# Minibinder mutations at a site on Bacteroidota shikimate kinase

A phenylalanine on a helix of the target, shikimate kinase from Bacteroidota, marked the binding site, where its ring met several side chains of a 74-residue helical minibinder. All structures were predicted, and every binding outcome was computed from them rather than measured.

Target sequence: MNLVLIGYMGSGKSAVGRALAQTLDFQFNDLDQLIEQSESQTIAGIFQTKGEIYFRKKEAEAIRDVLSKNKKVVLATGGGTPCYGNTMDFLLQQPNVSTIYLKTSLEVLTGRLFIEKESRPLIAHLKSTEDLNDFIRKHLFERTAVYERANEIVITDGLEVTEIVREIIARLF

Starting binder: MSEEEERLEKAENIGRRSVKDAVERLKDEGKELTRENLKEMALFHLEALLEYGSADGLDDMREEIDANIDAVLS

In silico complex, binder last:
Amino acid sequence: MNLVLIGYMGSGKSAVGRALAQTLDFQFNDLDQLIEQSESQTIAGIFQTKGEIYFRKKEAEAIRDVLSKNKKVVLATGGGTPCYGNTMDFLLQQPNVSTIYLKTSLEVLTGRLFIEKESRPLIAHLKSTEDLNDFIRKHLFERTAVYERANEIVITDGLEVTEIVREIIARLF
Amino acid sequence: MSEEEERLEKAENIGRRSVKDAVERLKDEGKELTRENLKEMALFHLEALLEYGSADGLDDMREEIDANIDAVLS
Repeated sequence: MNLVLIGYMGSGKSAVGRALAQTLDFQFNDLDQLIEQSESQTIAGIFQTKGEIYFRKKEAEAIRDVLSKNKKVVLATGGGTPCYGNTMDFLLQQPNVSTIYLKTSLEVLTGRLFIEKESRPLIAHLKSTEDLNDFIRKHLFERTAVYERANEIVITDGLEVTEIVREIIARLF
Repeated sequence: MSEEEERLEKAENIGRRSVKDAVERLKDEGKELTRENLKEMALFHLEALLEYGSADGLDDMREEIDANIDAVLS
């Protein structure tokens, strides 16, 4: 069984994914890192030189490659990954894949991302918690319909990484 | 190349790619190549970039998007 973590930025997909893979003795892969290694450049560089349509094609190819070559992997995806093309439909059609939405509330996301906003270009210009909350609400709303299609939905609010991992395992077994 | 020249070249590349991709997507969806449609689609592409990259030169990127839309519509 392969496990695919989806969710908004700030939901902890990489941290949870690494801990989950370690607990299950699965491989851990970060999709963005795989794409950057394959393309020998940053994703921002790919957008600059080849564009988003090219990037999303390579993203879809990388997902298919990882999932076809592995039977025990935890794959952490980007926040936009399931929202483009037919990627979410593809994931849901794979009998050997379980998708897990790490659902973090708007309030928790706002708090985390406000602390980190200077390092995140999409939100760096938002100066107040209220402005950030409004932006995240609208952006997350556009993506929620896709995320909610996941095989498993795990609410992360108030839970440490180890507790989230235990909840995921309890749902899968 | 200076840091300023690199930033401007990046913005020119991003503006060109974002609008080129917007044209391709609108044609694939059977939508009209209006200024409004091109701008909306190109800004979606810019938003996607900002999830991965730096906001350095963001105003230049927006200006390049507008310039490339003008070129498409001329």

The binder's first helix ran along target Gln48 to Ile53. Its second helix covered target Phe47 and reached a loop bearing Pro121 and Leu122. This design served as the initial running best.

## Step 1: L49R

The L49R variant was predicted to bind far worse than the running best. Leu49, on the binder's second helix, had rested against target Ala44 and Phe47, whereas the arginine variant could not be placed reliably. A charged group was probably a poor match for this nonpolar patch, and leucine was retained.

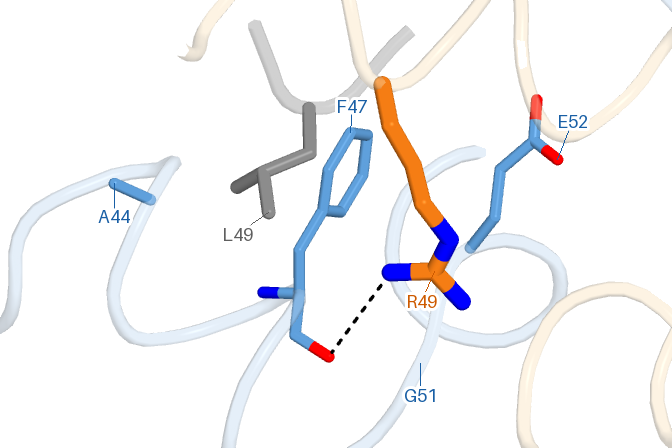
L49R is shown near target Ala44 and Phe47, with the old side chain in gray, the new one in orange and target residues in blue. These views use one predicted model apiece and draw its polar contacts as dashes; the description keeps to bonds found in a majority of the models.

## Step 2: H45K/A48H

Binding was modelled for H45K/A48H, which hurt it severely. On the second helix, binder His45 had touched target Glu52, and binder Ala48 had touched target Phe47. No dependable arrangement emerged for the variant, and it was dropped. Histidine may have crowded the alanine's space, but the two effects could not be separated.

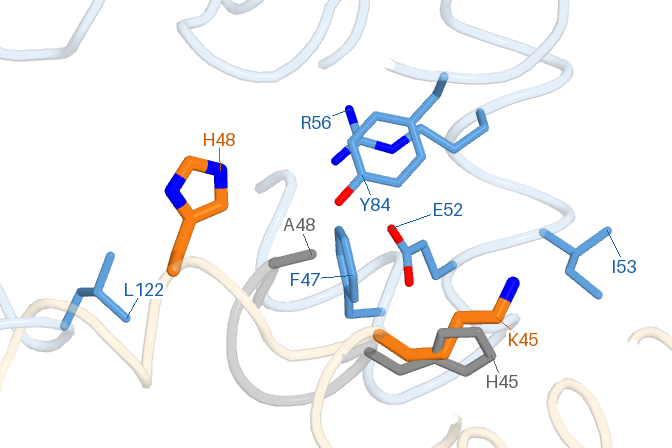
H45K/A48H is overlaid on the earlier design's pose, near target Phe47, Glu52 and Arg56.

## Step 3: L50G

Given L50G, expected binding was greatly diminished. Leu50, on the binder's second helix, had lain against target Pro121 and Leu122, with a backbone-to-backbone hydrogen bond to the latter. Glycine removes the nonpolar side chain and tends to loosen helices, either of which could explain the variant's uncertain placement. Leucine stayed.

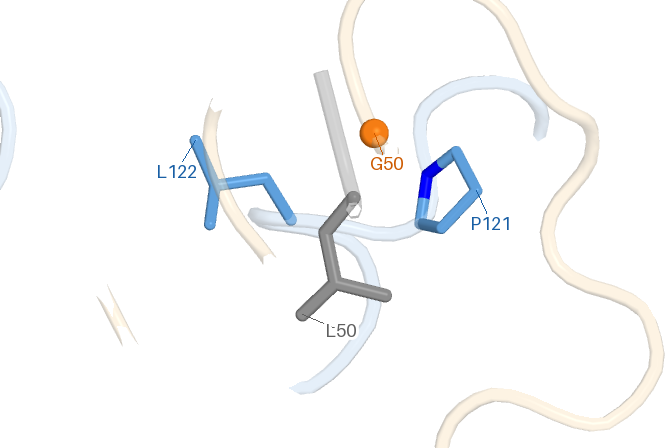
L50G is shown beside target Pro121 and Leu122.

## Step 4: A48Q/Y52K

The A48Q/Y52K variant was predicted to bind worse and was not kept. Binder Tyr52, on the second helix, had spanned target Asp32, Ile43, Phe47 and Phe55, while binder Ala48 shared the Phe47 contact. The new contacts were uncertain. Losing an aromatic ring from a largely hydrophobic surface was a plausible cost, as was adding polar bulk at position 48.

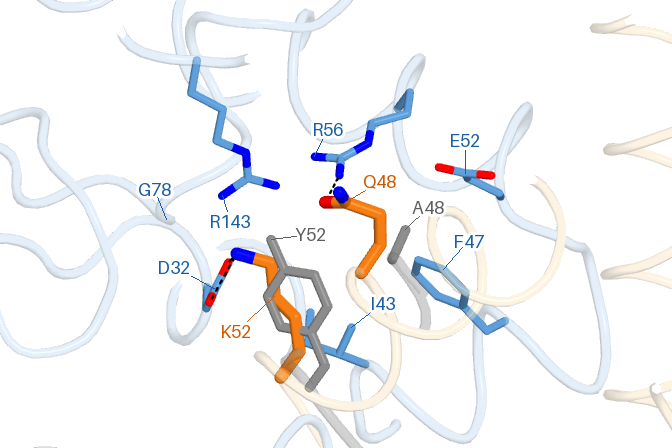
A48Q/Y52K is shown among target residues including Asp32, Ile43, Phe47 and Glu52.

## Step 5: A48E

Computed binding was evaluated for A48E, which weakened it. The small methyl group against target Phe47 gave way to a longer, charged side chain, and the binder had no well-defined position. Glutamate probably suited neither the ring nor the nearby acidic target Glu52. Alanine remained.

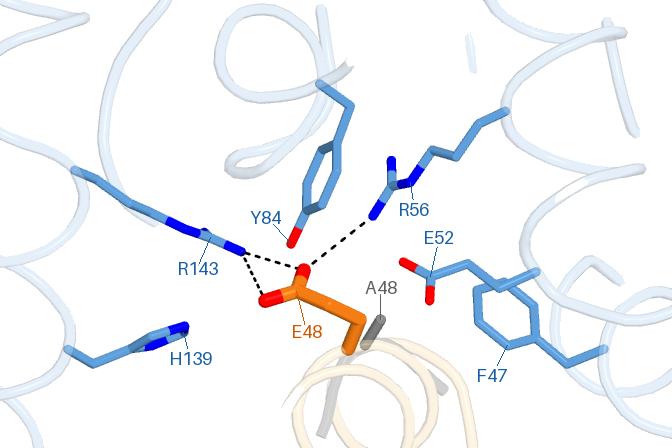
A48E is shown with target Phe47, Glu52, Arg56 and Arg143.

## Step 6: H45P

With H45P, binding was expected to fall sharply, and the running best stood. Binder His45 had leaned on target Glu52, but the proline variant gave no trustworthy complex. Proline lacks the backbone hydrogen needed for helical bonding, so it may have distorted the second helix.

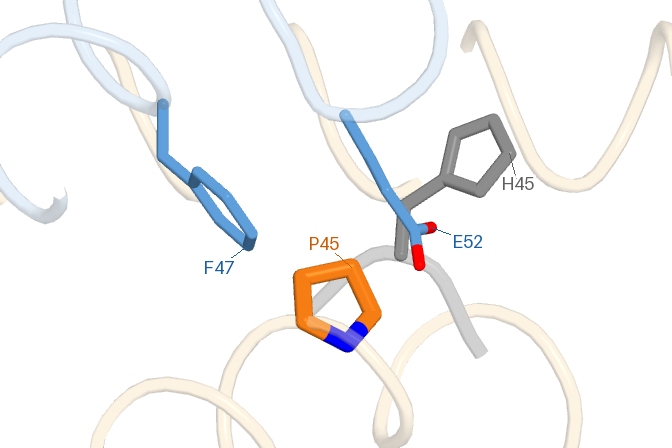
H45P is shown near target Phe47 and Glu52.

## Step 7: H45K/Y52N

The H45K/Y52N variant bound far worse in the prediction and was set aside. Its placement was unresolved. Asparagine seemed too short and polar to replace tyrosine across target Ile43, Phe47 and Phe55, although losing histidine beside target Glu52 could also have contributed.

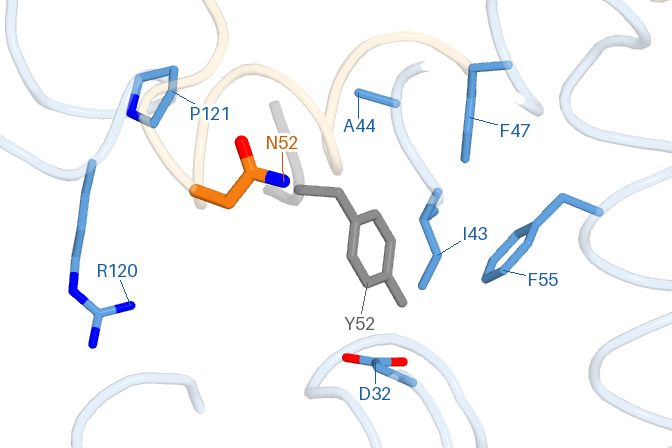
Y52N is overlaid on the earlier design's pose, near target Asp32, Ile43, Phe47 and Phe55.

## Step 8: R17N

Binding was modelled for R17N, which helped it greatly, and this variant became the running best. Arg17, on the binder's first helix, had contacted target Lys50 and hydrogen-bonded to its backbone. Asn17 instead bonded to the backbone of target Gln48 and sat against Gly51. The short, neutral amide probably fitted this helix end more closely, and it avoided placing a positive charge beside a lysine.

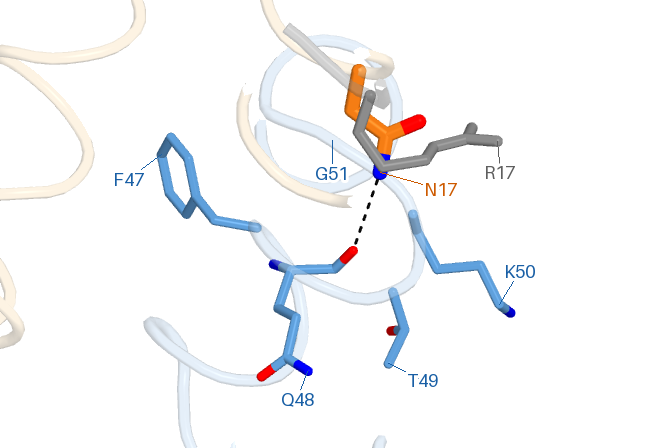
R17N is shown with target Phe47, Gln48, Thr49, Lys50 and Gly51.

## Step 9: L50I

Given L50I, expected binding was much weaker than for the new running best, so leucine was kept. Ile50 still met target Pro121 and Leu122, but neighbouring binder Glu51 lost its contact with Leu122. Branching nearer the backbone may have disturbed the fit, though the modest change in contacts did not fully explain so large a loss.

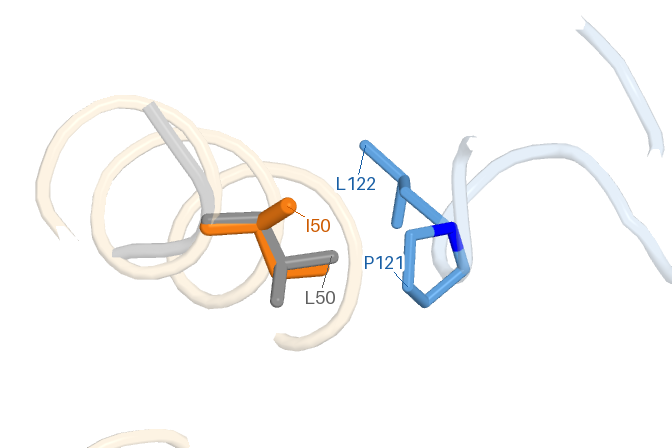
L50I is shown at target Pro121 and Leu122, with the old binder overlaid on the new pose.

## Step 10: L50P

The L50P variant was predicted to bind worse and was discarded. The binder shifted, and Pro50 met target Ile43 in place of Pro121 and Leu122. Binder Glu51 lost both target Leu122 and its salt bridge to Arg143, and binder Tyr52 left target Ile43.

On the first helix, Ile14 gained target Phe47 and Arg25 formed a salt bridge with target Glu52, but binder Asp21 also approached that like charge. These gains apparently failed to offset the losses around the target loop.

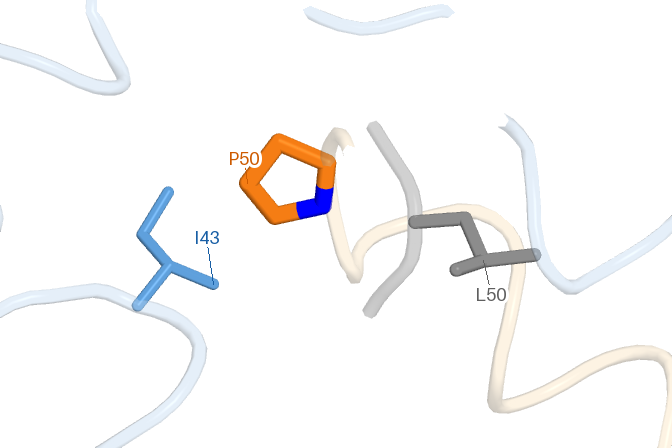
L50P is shown near target Ile43, with the old binder overlaid on the new pose.

## Step 11: A48Y/A55Y

Binding was computed for A48Y/A55Y, which harmed it substantially. Binder Ala48 had adjoined target Phe47, and Ala55, in a binder loop, had adjoined target Pro121. The variant found no convincing placement. Either site may have lacked room for a tyrosine, and both alanines were retained.

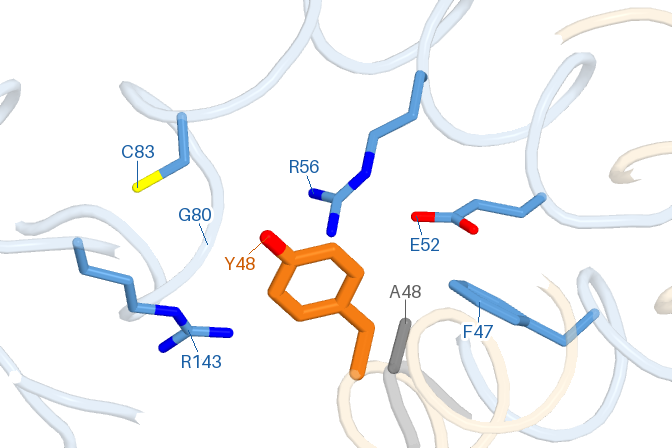
A48Y is shown among target residues including Phe47, Glu52, Arg56 and Arg143.

## Step 12: E47V/Y52I

With E47V/Y52I, expected binding was far lower, and neither mutation was carried forward. Binder Glu47, on the second helix, had touched target Leu122, while binder Tyr52 had covered the patch around target Phe47 and Phe55. The new contacts could not be established. Both replacements branch near the backbone and have less reach, so either could have spoiled the packing.

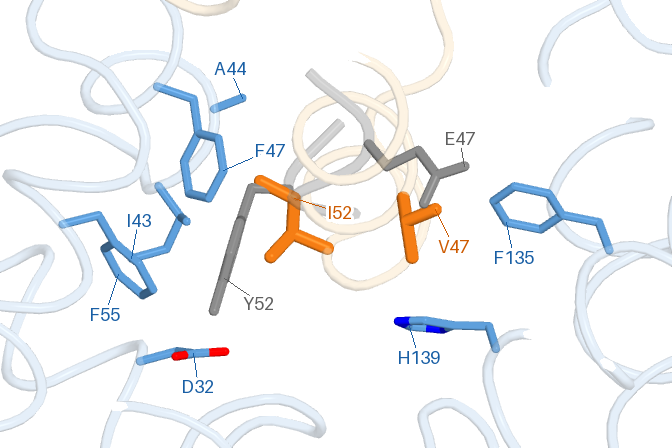
E47V/Y52I is shown with target Ile43, Phe47, Phe55, Phe135 and His139.

## Step 13: H45N/L50F

The H45N/L50F variant was predicted to bind far worse, leaving the running best unchanged. Binder His45 had both contacted and hydrogen-bonded to target Glu52, which Asn45 only grazed. Phe50 kept target Leu122 but exchanged Pro121 for Phe135, and binder Glu47 and Glu51 both lost Leu122.

Binder Arg25 gained a salt bridge to target Glu52 and contact with Ile53, and binder Glu51 reached target Met9. The lost hydrogen bond, the rearranged loop packing or both probably outweighed these additions.

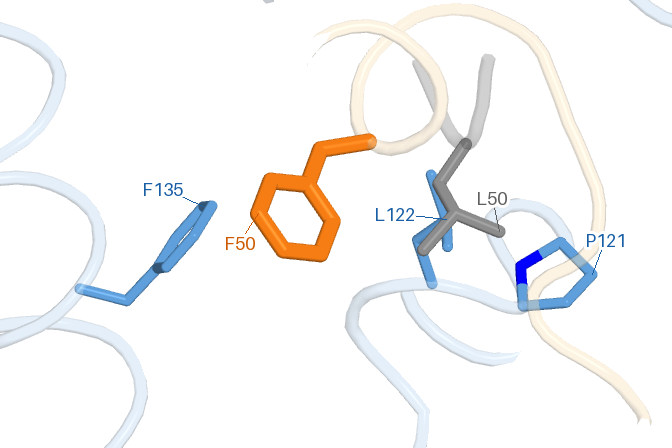
L50F is shown beside target Pro121, Leu122 and Phe135.

## Step 14: L49F

Binding was modelled for L49F, which strengthened it greatly, and the mutation joined R17N in the running best. Like leucine, Phe49 lay against target Ala44 and Phe47. Binder Ile14 gained target Phe47, binder Ala48 gained target Glu52, and binder Lys20 hydrogen-bonded to the backbone of target Lys50, although binder Leu50 lost target Pro121. The ring probably filled the nonpolar patch more completely, a reading consistent with arginine's poor result there.

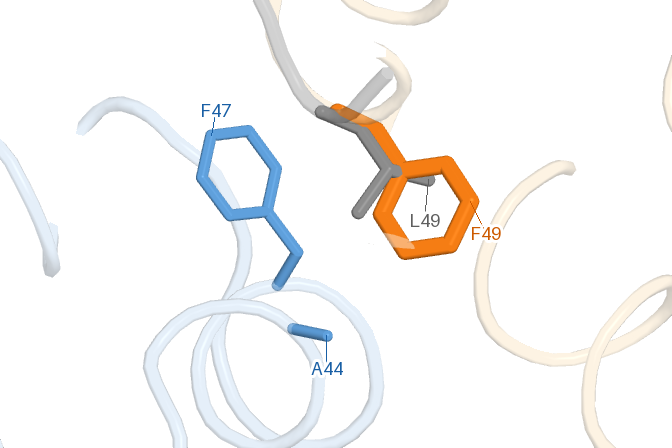
L49F is shown against target Ala44 and Phe47.

## Step 15: F44A

Given F44A, expected binding was essentially unaltered, and the running best stood. Phe44, on the binder's second helix, had made no consistent target contact, and Ala44 only brushed target Glu52. Binder His45 gained target Phe47 and moved its hydrogen bond to the backbone of target Glu52, a residue that binder Ala48 no longer touched. The removed ring appeared to contribute little.

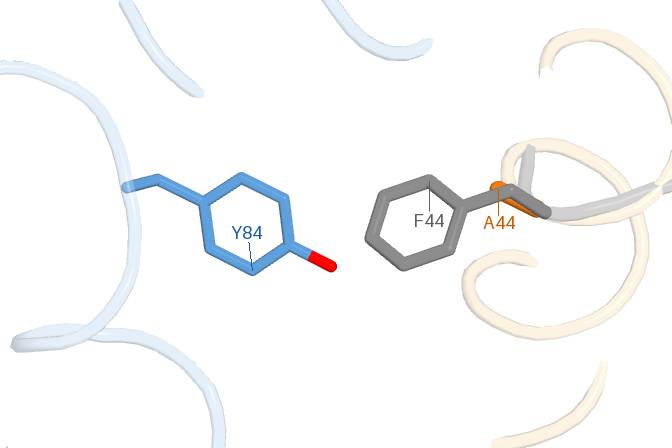
F44A is shown near target Tyr84.

## Step 16: R25D/F44A

The R25D/F44A variant was predicted to bind better and became the running best. On the binder's first helix, Asp25 only skimmed target Ile53 and Tyr84, as arginine had, and Ala44 again made marginal contact with target Glu52. Because F44A alone was neutral, the gain pointed to R25D, at least alongside Ala44. The contacts did not explain it.

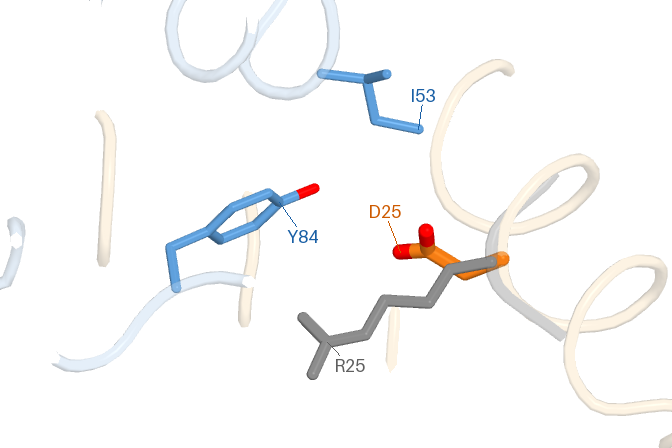
R25D is shown near target Ile53 and Tyr84.

## The resulting design and the site's preferences

The best design overall carried R17N/R25D/F44A/L49F. It was predicted to bind far better than the start, with a confidently modelled interface.

Final binder: MSEEEERLEKAENIGRNSVKDAVEDLKDEGKELTRENLKEMALAHLEAFLEYGSADGLDDMREEIDANIDAVLS

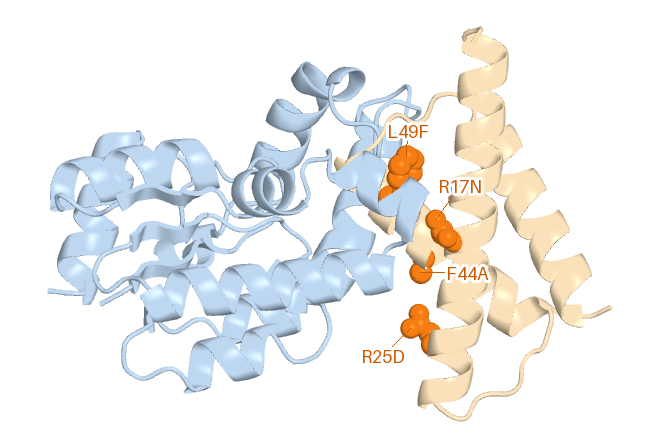
The final complex is shown with the target in pale blue, the binder in pale orange and side chains that differ from the start as orange spheres.

The predictions favored hydrophobic cover for target Phe47, supplied by binder Phe49, Ile14, a small Ala48 and an aromatic Tyr52, although Tyr52 was only ever changed alongside another residue. At the target loop, they preferred leucine at binder position 50, flanked by Glu51 and its salt bridge to target Arg143. Hydrogen bonds completed the interface, from a short, neutral Asn17 together with Lys20 and Asp21 to the target backbone, and from binder His45 to target Glu52. Peripheral binder positions 25 and 44 accepted aspartate and alanine.

The predictions disfavored arginine at binder position 49, glutamate at 48, proline at 45 or 50, and every other tested replacement of Leu50, even isoleucine. Paired mutations also argued, less directly, against adding bulk at position 48 or removing the ring at 52.